Substitutions in a minibinder against the protein component of ribonuclease P

The binder covers a surface of the ribonuclease P protein component where β-strands lie beside a helix. The strands offer small and hydrophobic side chains, the helix adds aromatic and polar ones, and arginines and lysines border the site.

The target sequence is: MQFTESLKKNFQFRHVYQKGKSIANRHLVLYMVKNGTHDHNRLGISVSKKVGKSVVRSHVTRLIRESYRSMEEEVKSGYDFVVIARVSCAAASYHEVCRSLRHLFKKQQLLLSASERKDRQEKSEAGRKEEKEEGTQ

The starting design, a 63-residue minibinder, is: VVTEREEREAMQELPDEHDAALTAAEEFAREHGIPVEDAYAAVARIFKRLWKRLFRLIDEANQ

Computed backbone of the complex, before any changes:
């Protein structure tokens, strides 16, 4: 993941739960809090024992992580997230998880527009290139 | 006194309780013709307060 680190430590999860806000839908709960930066995010994933045995929980964790990776370039920077898998995730497909996650991000206005993503991408690339690519007079 | 282990265990249990509350709220909303998204928002507000209060109690117990 290009813009996102993992949440690993108990105090990081605590901070998101204690200071953040949450939104839910059928499959997921999303907690979010600003992290004081403008250039990176953190992501934690919580999957309860009620979702299933270790193999099922690991599968669901991977589905959520892959769903986030597929939209990471669209996600606004400067947030710490925790995604909680609801019990219904045990039987959910990747497509269903991905739609569910995107729905929560969209509803919380955490997604950049296409023009905003392009602007962020160009700014990053300009730091590596010294010439204009579009040629002008 | 609440240990780091006990706090970690509680933090694992609260996500399960959040889901259980959402399930109950869904059933209530469907039964009474309430938009399910309004029920979800209500649960979110309750759990925001719950997390604040629980961590305050943990901190006070550890003083």

Two binder helices meet this surface. On the first, P15 rests against target I84, H18 meets target V29 and Y31, and D19, L22, T23 and E26 gather around target R86. On the second, Y40 lies against target A24 and N25, and W51 against target Y17 and Y31. Binder E7 and D59, one from each helix, form salt bridges with target R14. All structures and binding effects here are computed rather than measured, so read each as a prediction.

The first trial makes the substitution F55Q in the binder's second helix. Per the model, it probably leaves recognition of the target intact. The phenylalanine lies against target R14 and Q18, whereas glutamine hydrogen bonds to Q18. Binder D59 loses its salt bridge, but binder P15 and D16 gain contacts with target S46 and K49, so the changes may offset one another. The starting design is kept.

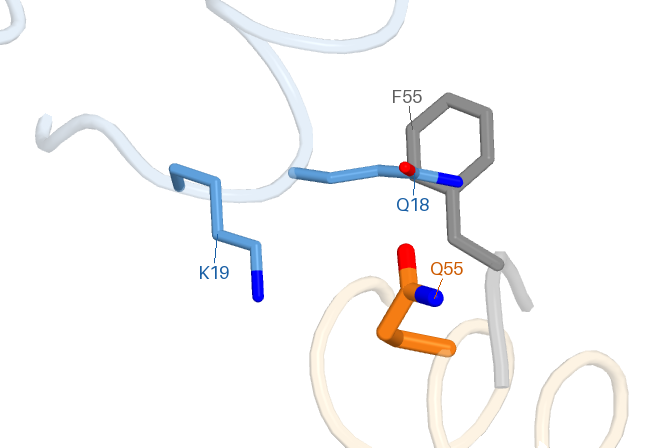
F55Q near target Q18 and K19, with the old binder laid onto the new pose, the old side chain gray, the new one orange and target residues blue. Throughout, dashed lines are the polar contacts of just the one model drawn; a bond that most other predictions lack is treated as absent in the text.

The F55Y variant, set against the starting design, is predicted to be a weaker binder. Tyrosine meets target R14 and Q18 just as phenylalanine does, so the contacts do not explain the loss. The added hydroxyl may give up water without finding a good partner.

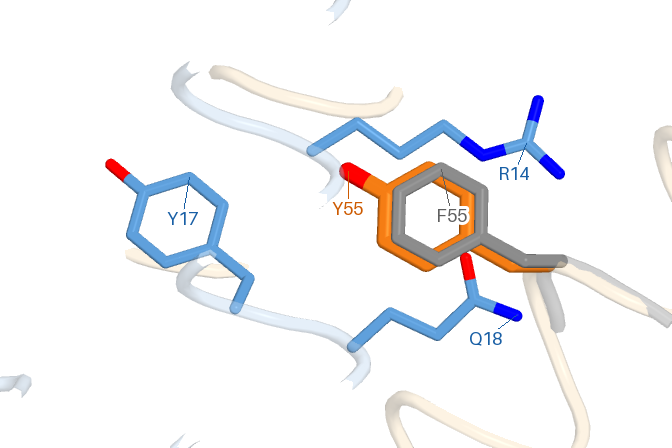
F55Y beside target R14, Y17 and Q18.

D19W, when placed in the starting design's first helix, shifts predicted binding very unfavorably. The aspartate forms a salt bridge with target R86 and a hydrogen bond to the backbone of target V87. Tryptophan is uncharged and much larger, and probably cannot fill this polar role. The variant has no reliable modeled placement, so its contacts are unknown.

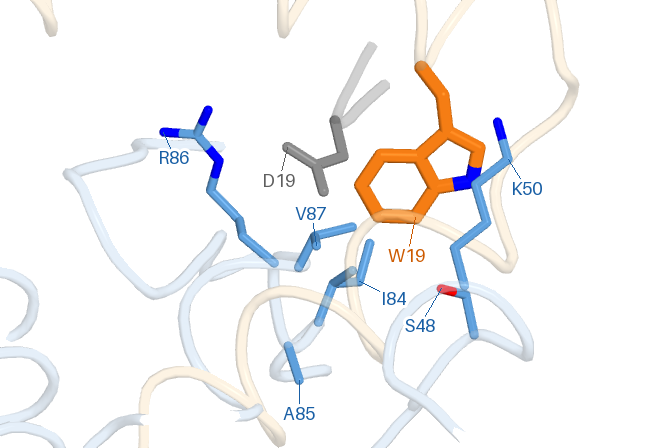
D19W laid onto the earlier design's pose, near target S48, R86 and V87.

Per the model, A44L in the second helix probably enhances recognition of the target. Alanine only grazes target S22, while leucine settles against both S22 and I23 on that strand. The longer hydrophobic side chain seems to fill space that alanine leaves open. Binder L14 also gains contact with target Y17, and binder P15 with target S46 and V47. A44L is carried forward in the best design so far.

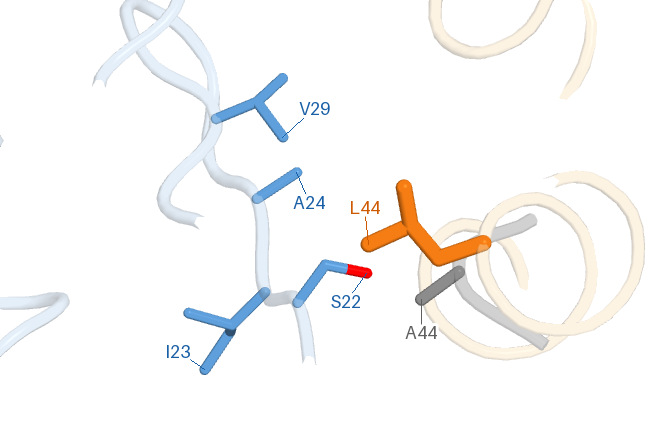
A44L beside target S22, I23, A24 and V29.

The F55P variant, set against the best design so far, is predicted to be a far weaker binder. Phenylalanine touches target R14 and Q18, and in this design its backbone hydrogen bonds to R14. Proline keeps no lasting contact, the binder shifts, and its E7 and M11 also part from target R14. Because proline lacks the amide hydrogen that a helix uses, distortion of the second helix is a plausible cause.

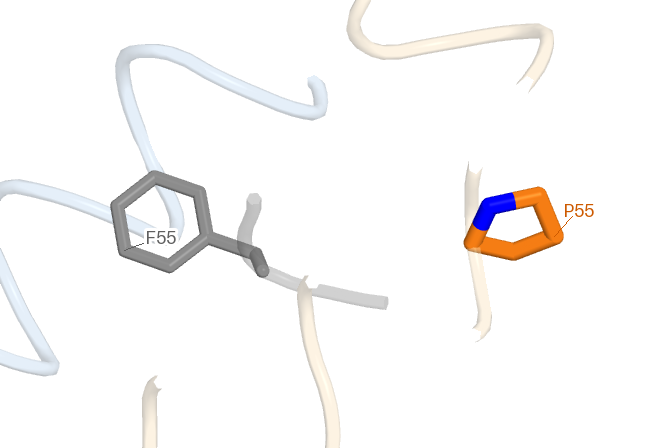
F55P with the old binder laid onto the new pose and no target residue near enough to draw.

E7D, when placed in the first helix of the best design so far, shifts computed binding unfavorably. The salt bridge to target R14 gives way to a hydrogen bond with target N10. Aspartate keeps the charge but is one methylene shorter, and probably cannot reach the arginine.

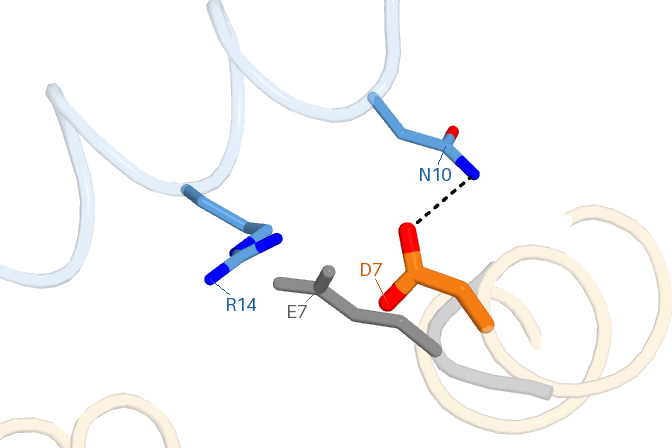
E7D with target N10 and R14.

Per the model, K48Y in the second helix probably impairs recognition severely. The lysine only brushes target K19 and G20. Tyrosine lies against target R14, Y17 and Q18, but with the binder in a different pose. These new contacts may come at the expense of the original arrangement, so a lightly engaged position is not necessarily free to change.

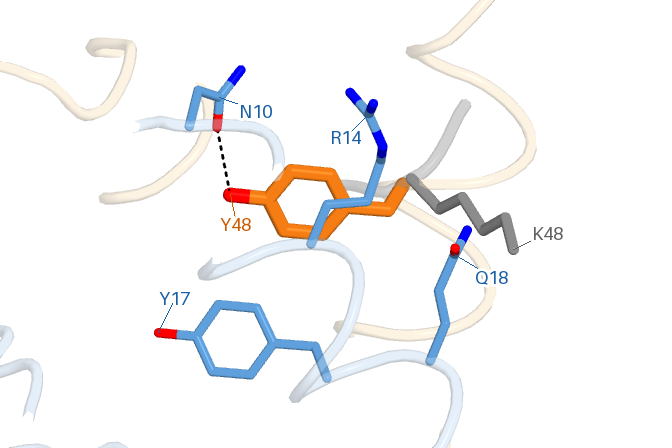
K48Y near target R14, Y17 and Q18, with the old binder laid onto the new pose.

The M11A variant is predicted to bind about as well as the best design so far. Methionine, on the first helix, spreads over target N10, F13, R14 and Y17, whereas alanine just reaches target S46. Salt bridges from binder E7 and E13 also disappear, while binder W51 and F55 gain contacts with target Q18 and Y17, respectively. Methionine may contribute less than its many neighbors suggest, but with no gain from replacing it, it stays.

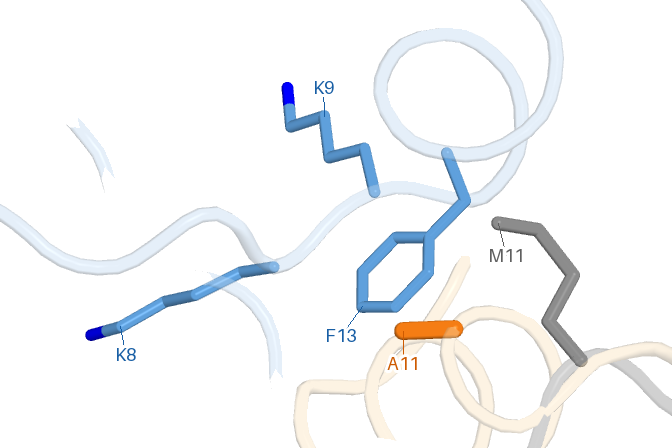
M11A near target K8, K9 and F13, with the old binder laid onto the new pose.

E13D, when placed in the first helix, leaves predicted binding where it was and is not kept. Both acids form a salt bridge with target K49, whose flexible side chain can probably accommodate the shorter partner. The same shortening at binder position 7 loses the bridge, which shows how much depends on local geometry.

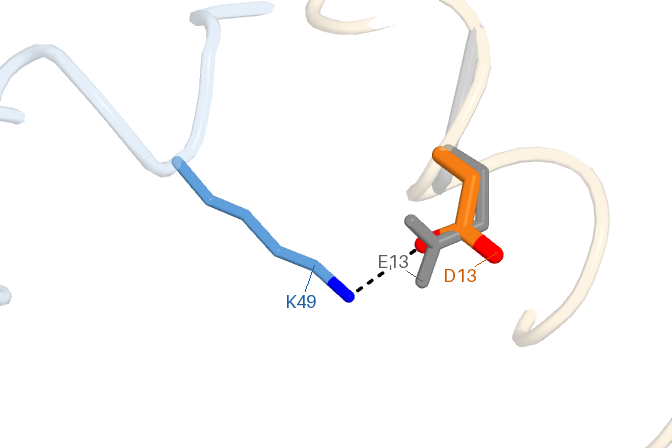
E13D with target K49.

Per the model, L14V in the first helix probably leaves recognition intact. Leucine and valine both rest against target Y17, suggesting that a smaller hydrophobic group is enough beside this ring. The binder keeps L14.

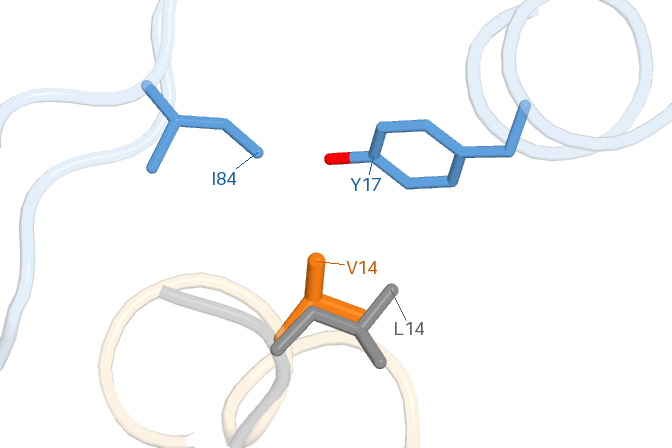
L14V beside target Y17 and I84.

The Q12Y variant, set against the best design so far, is expected to be a weaker binder. This first-helix glutamine lightly touches target K49, and tyrosine makes only glancing contact with target F13 and S46. Binder E7 loses its salt bridge, and binder M11 leaves target R14 and Y17. The bulky ring appears to disturb its neighbors while adding little itself.

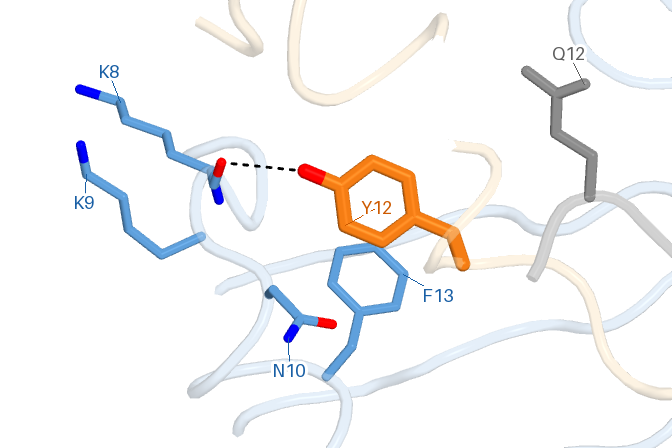
Q12Y near target K8, K9, N10 and F13, with the old binder laid onto the new pose.

L44V, when placed in the best design so far, shifts modeled binding unfavorably. Valine still meets target S22 and I23, so the contact partners alone do not explain the result. It is shorter than leucine and, being β-branched, less suited to a helix, and either property could matter.

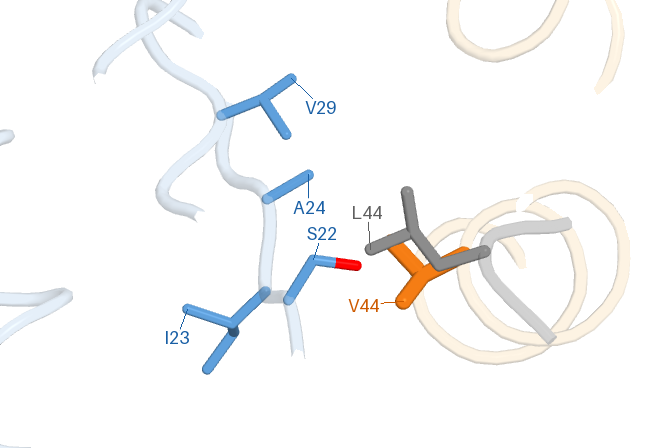
L44V beside target S22, I23, A24 and V29.

Per the model, F55D probably impairs recognition greatly. Aspartate gives up the contacts with target R14 and scarcely reaches target Q18. The binder shifts, moving its M11 from target F13 and R14 to T61 and breaking the salt bridge of its E7. An acid might seem a natural partner for the nearby arginine, but no such pair forms at position 55.

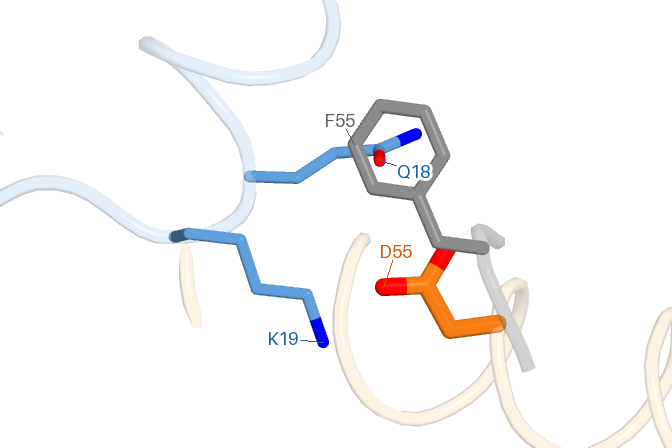
F55D near target Q18 and K19, with the old binder laid onto the new pose.

The F55E variant, set against the best design so far, is predicted to be a much weaker binder. Glutamate hydrogen bonds to target Q18, but the pose shifts and binder positions 7, 11 and 55 all lose target R14. Glutamine has a similar shape and the same partner yet is tolerated, which points to the negative charge. That inference is tentative, because the glutamine variant lacks A44L.

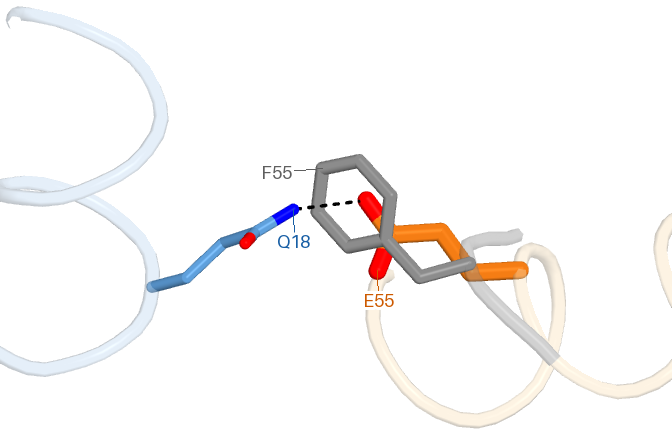
F55E near target Q18, with the old binder laid onto the new pose.

L44H, when placed in the best design so far, shifts predicted binding sharply for the worse. Histidine touches target K21 and S22 and hydrogen bonds to the serine's side chain and backbone, but abandons target I23. Binder P15 and D16 also lose contacts with target V47, S48 and K50. Hydrogen bonds must compete with water, and here they seem a poor exchange for leucine's hydrophobic fit.

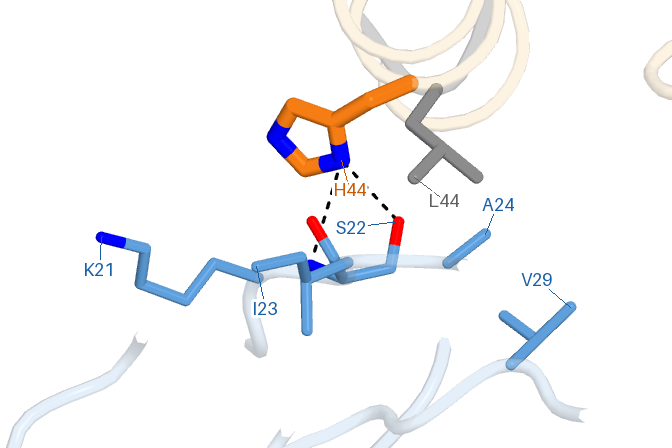
L44H beside target K21, S22 and I23.

Per the model, H18L in the first helix probably leaves recognition intact. Histidine contacts target V29, Y31 and I84 and hydrogen bonds to Y31, while leucine retains only V29. A nonpolar side chain may be easier to bury here, balancing the lost interactions. The substitution is not kept.

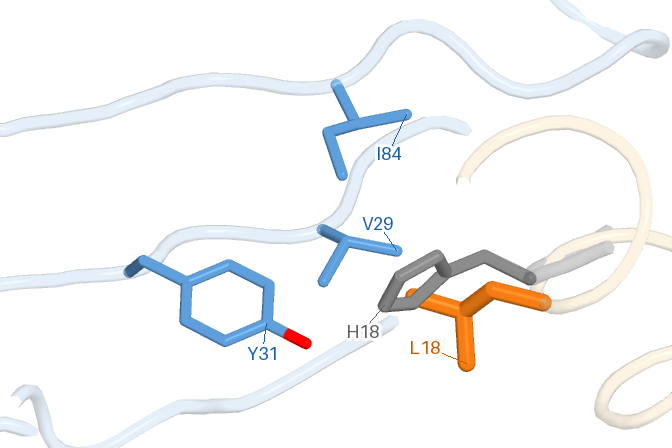
H18L with target V29, Y31 and I84.

The H18M variant, set against the best design so far, is predicted to be a far stronger binder. Like leucine, methionine retains only target V29, so its direct contacts do not explain the gain. Its flexible, unbranched chain may fit the strands better than either histidine or leucine. Elsewhere, the backbone of binder E4 gains a hydrogen bond to target N10, while binder E13, L14 and P15 lose contacts. H18M is carried forward with A44L.

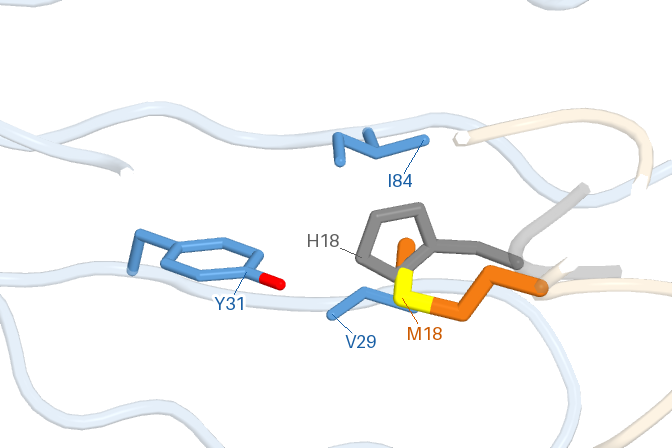
H18M with target V29, Y31 and I84.

P15V, when placed in the first helix of this new design, shifts predicted binding favorably. Both residues rest against target I84, but valine restores a backbone amide hydrogen and may let the helix settle differently. Consistent with this, binder Q12 and D16 gain hydrogen bonds to the backbones of target V47 and K49, although D16 lets go of target S48 and K50. P15V is carried forward.

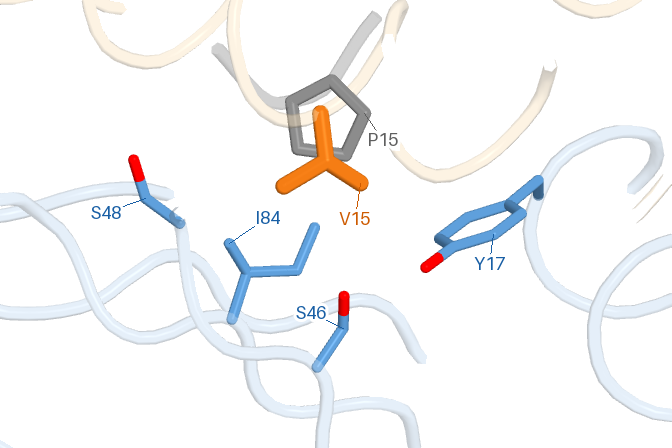
P15V among target Y17, S46, S48 and I84.

Per the model, M11G probably leaves recognition of the target intact. Methionine now lies against target N10, F13 and Y17, and glycine makes no persistent contact. As with alanine, the result suggests that this side chain is dispensable. The binder keeps M11.

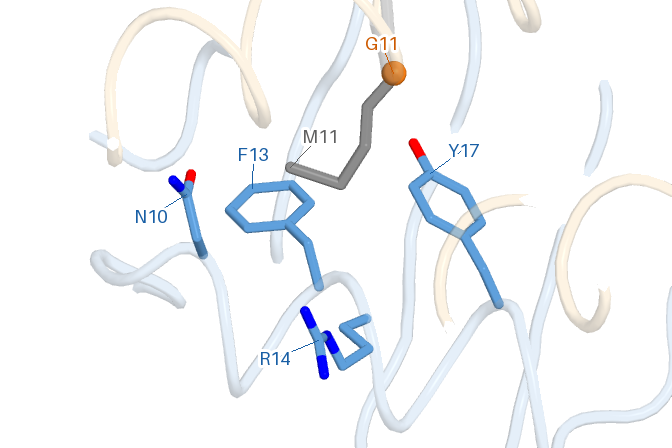
M11G near target N10, F13, R14 and Y17.

The best design overall combines P15V, H18M and A44L, and is predicted to bind far better than the starting design, with a confidently modeled interface.

Its sequence is: VVTEREEREAMQELVDEMDAALTAAEEFAREHGIPVEDAYAAVLRIFKRLWKRLFRLIDEANQ

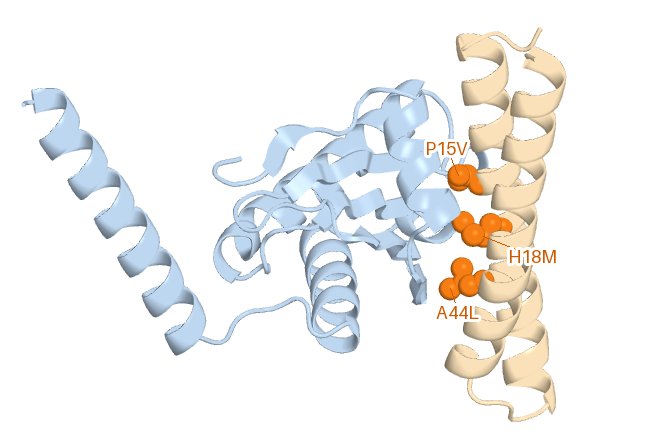
The final complex, with the target pale blue, the binder pale orange and the side chains introduced by P15V, H18M and A44L as orange spheres.

Against this target, the predictions favor well-fitted hydrophobic side chains over the strands: binder V15 against target I84, binder M18 against target V29 and, in the final model, Y31, and binder L44 against target S22 and I23. Shape appears to matter, since leucine does not match methionine at position 18, and alanine, valine and histidine all fall short at position 44. Binder L22, Y40 and W51 extend this surface, although no trial tests them.

Around the edge, the predictions favor acids that reach the target's arginines, with binder D19 beside target R86, supported by the untested T23 and E26. Glutamate is preferred to aspartate at binder position 7, although in the final model it is binder D59 that pairs with target R14. Binder position 55 suits phenylalanine and, in the starting design, tolerates glutamine, while positions 11, 13 and 14 accept the smaller residues tried. The predictions argue against proline, acids or tyrosine at position 55, tryptophan at position 19, and tyrosine at positions 12 and 48.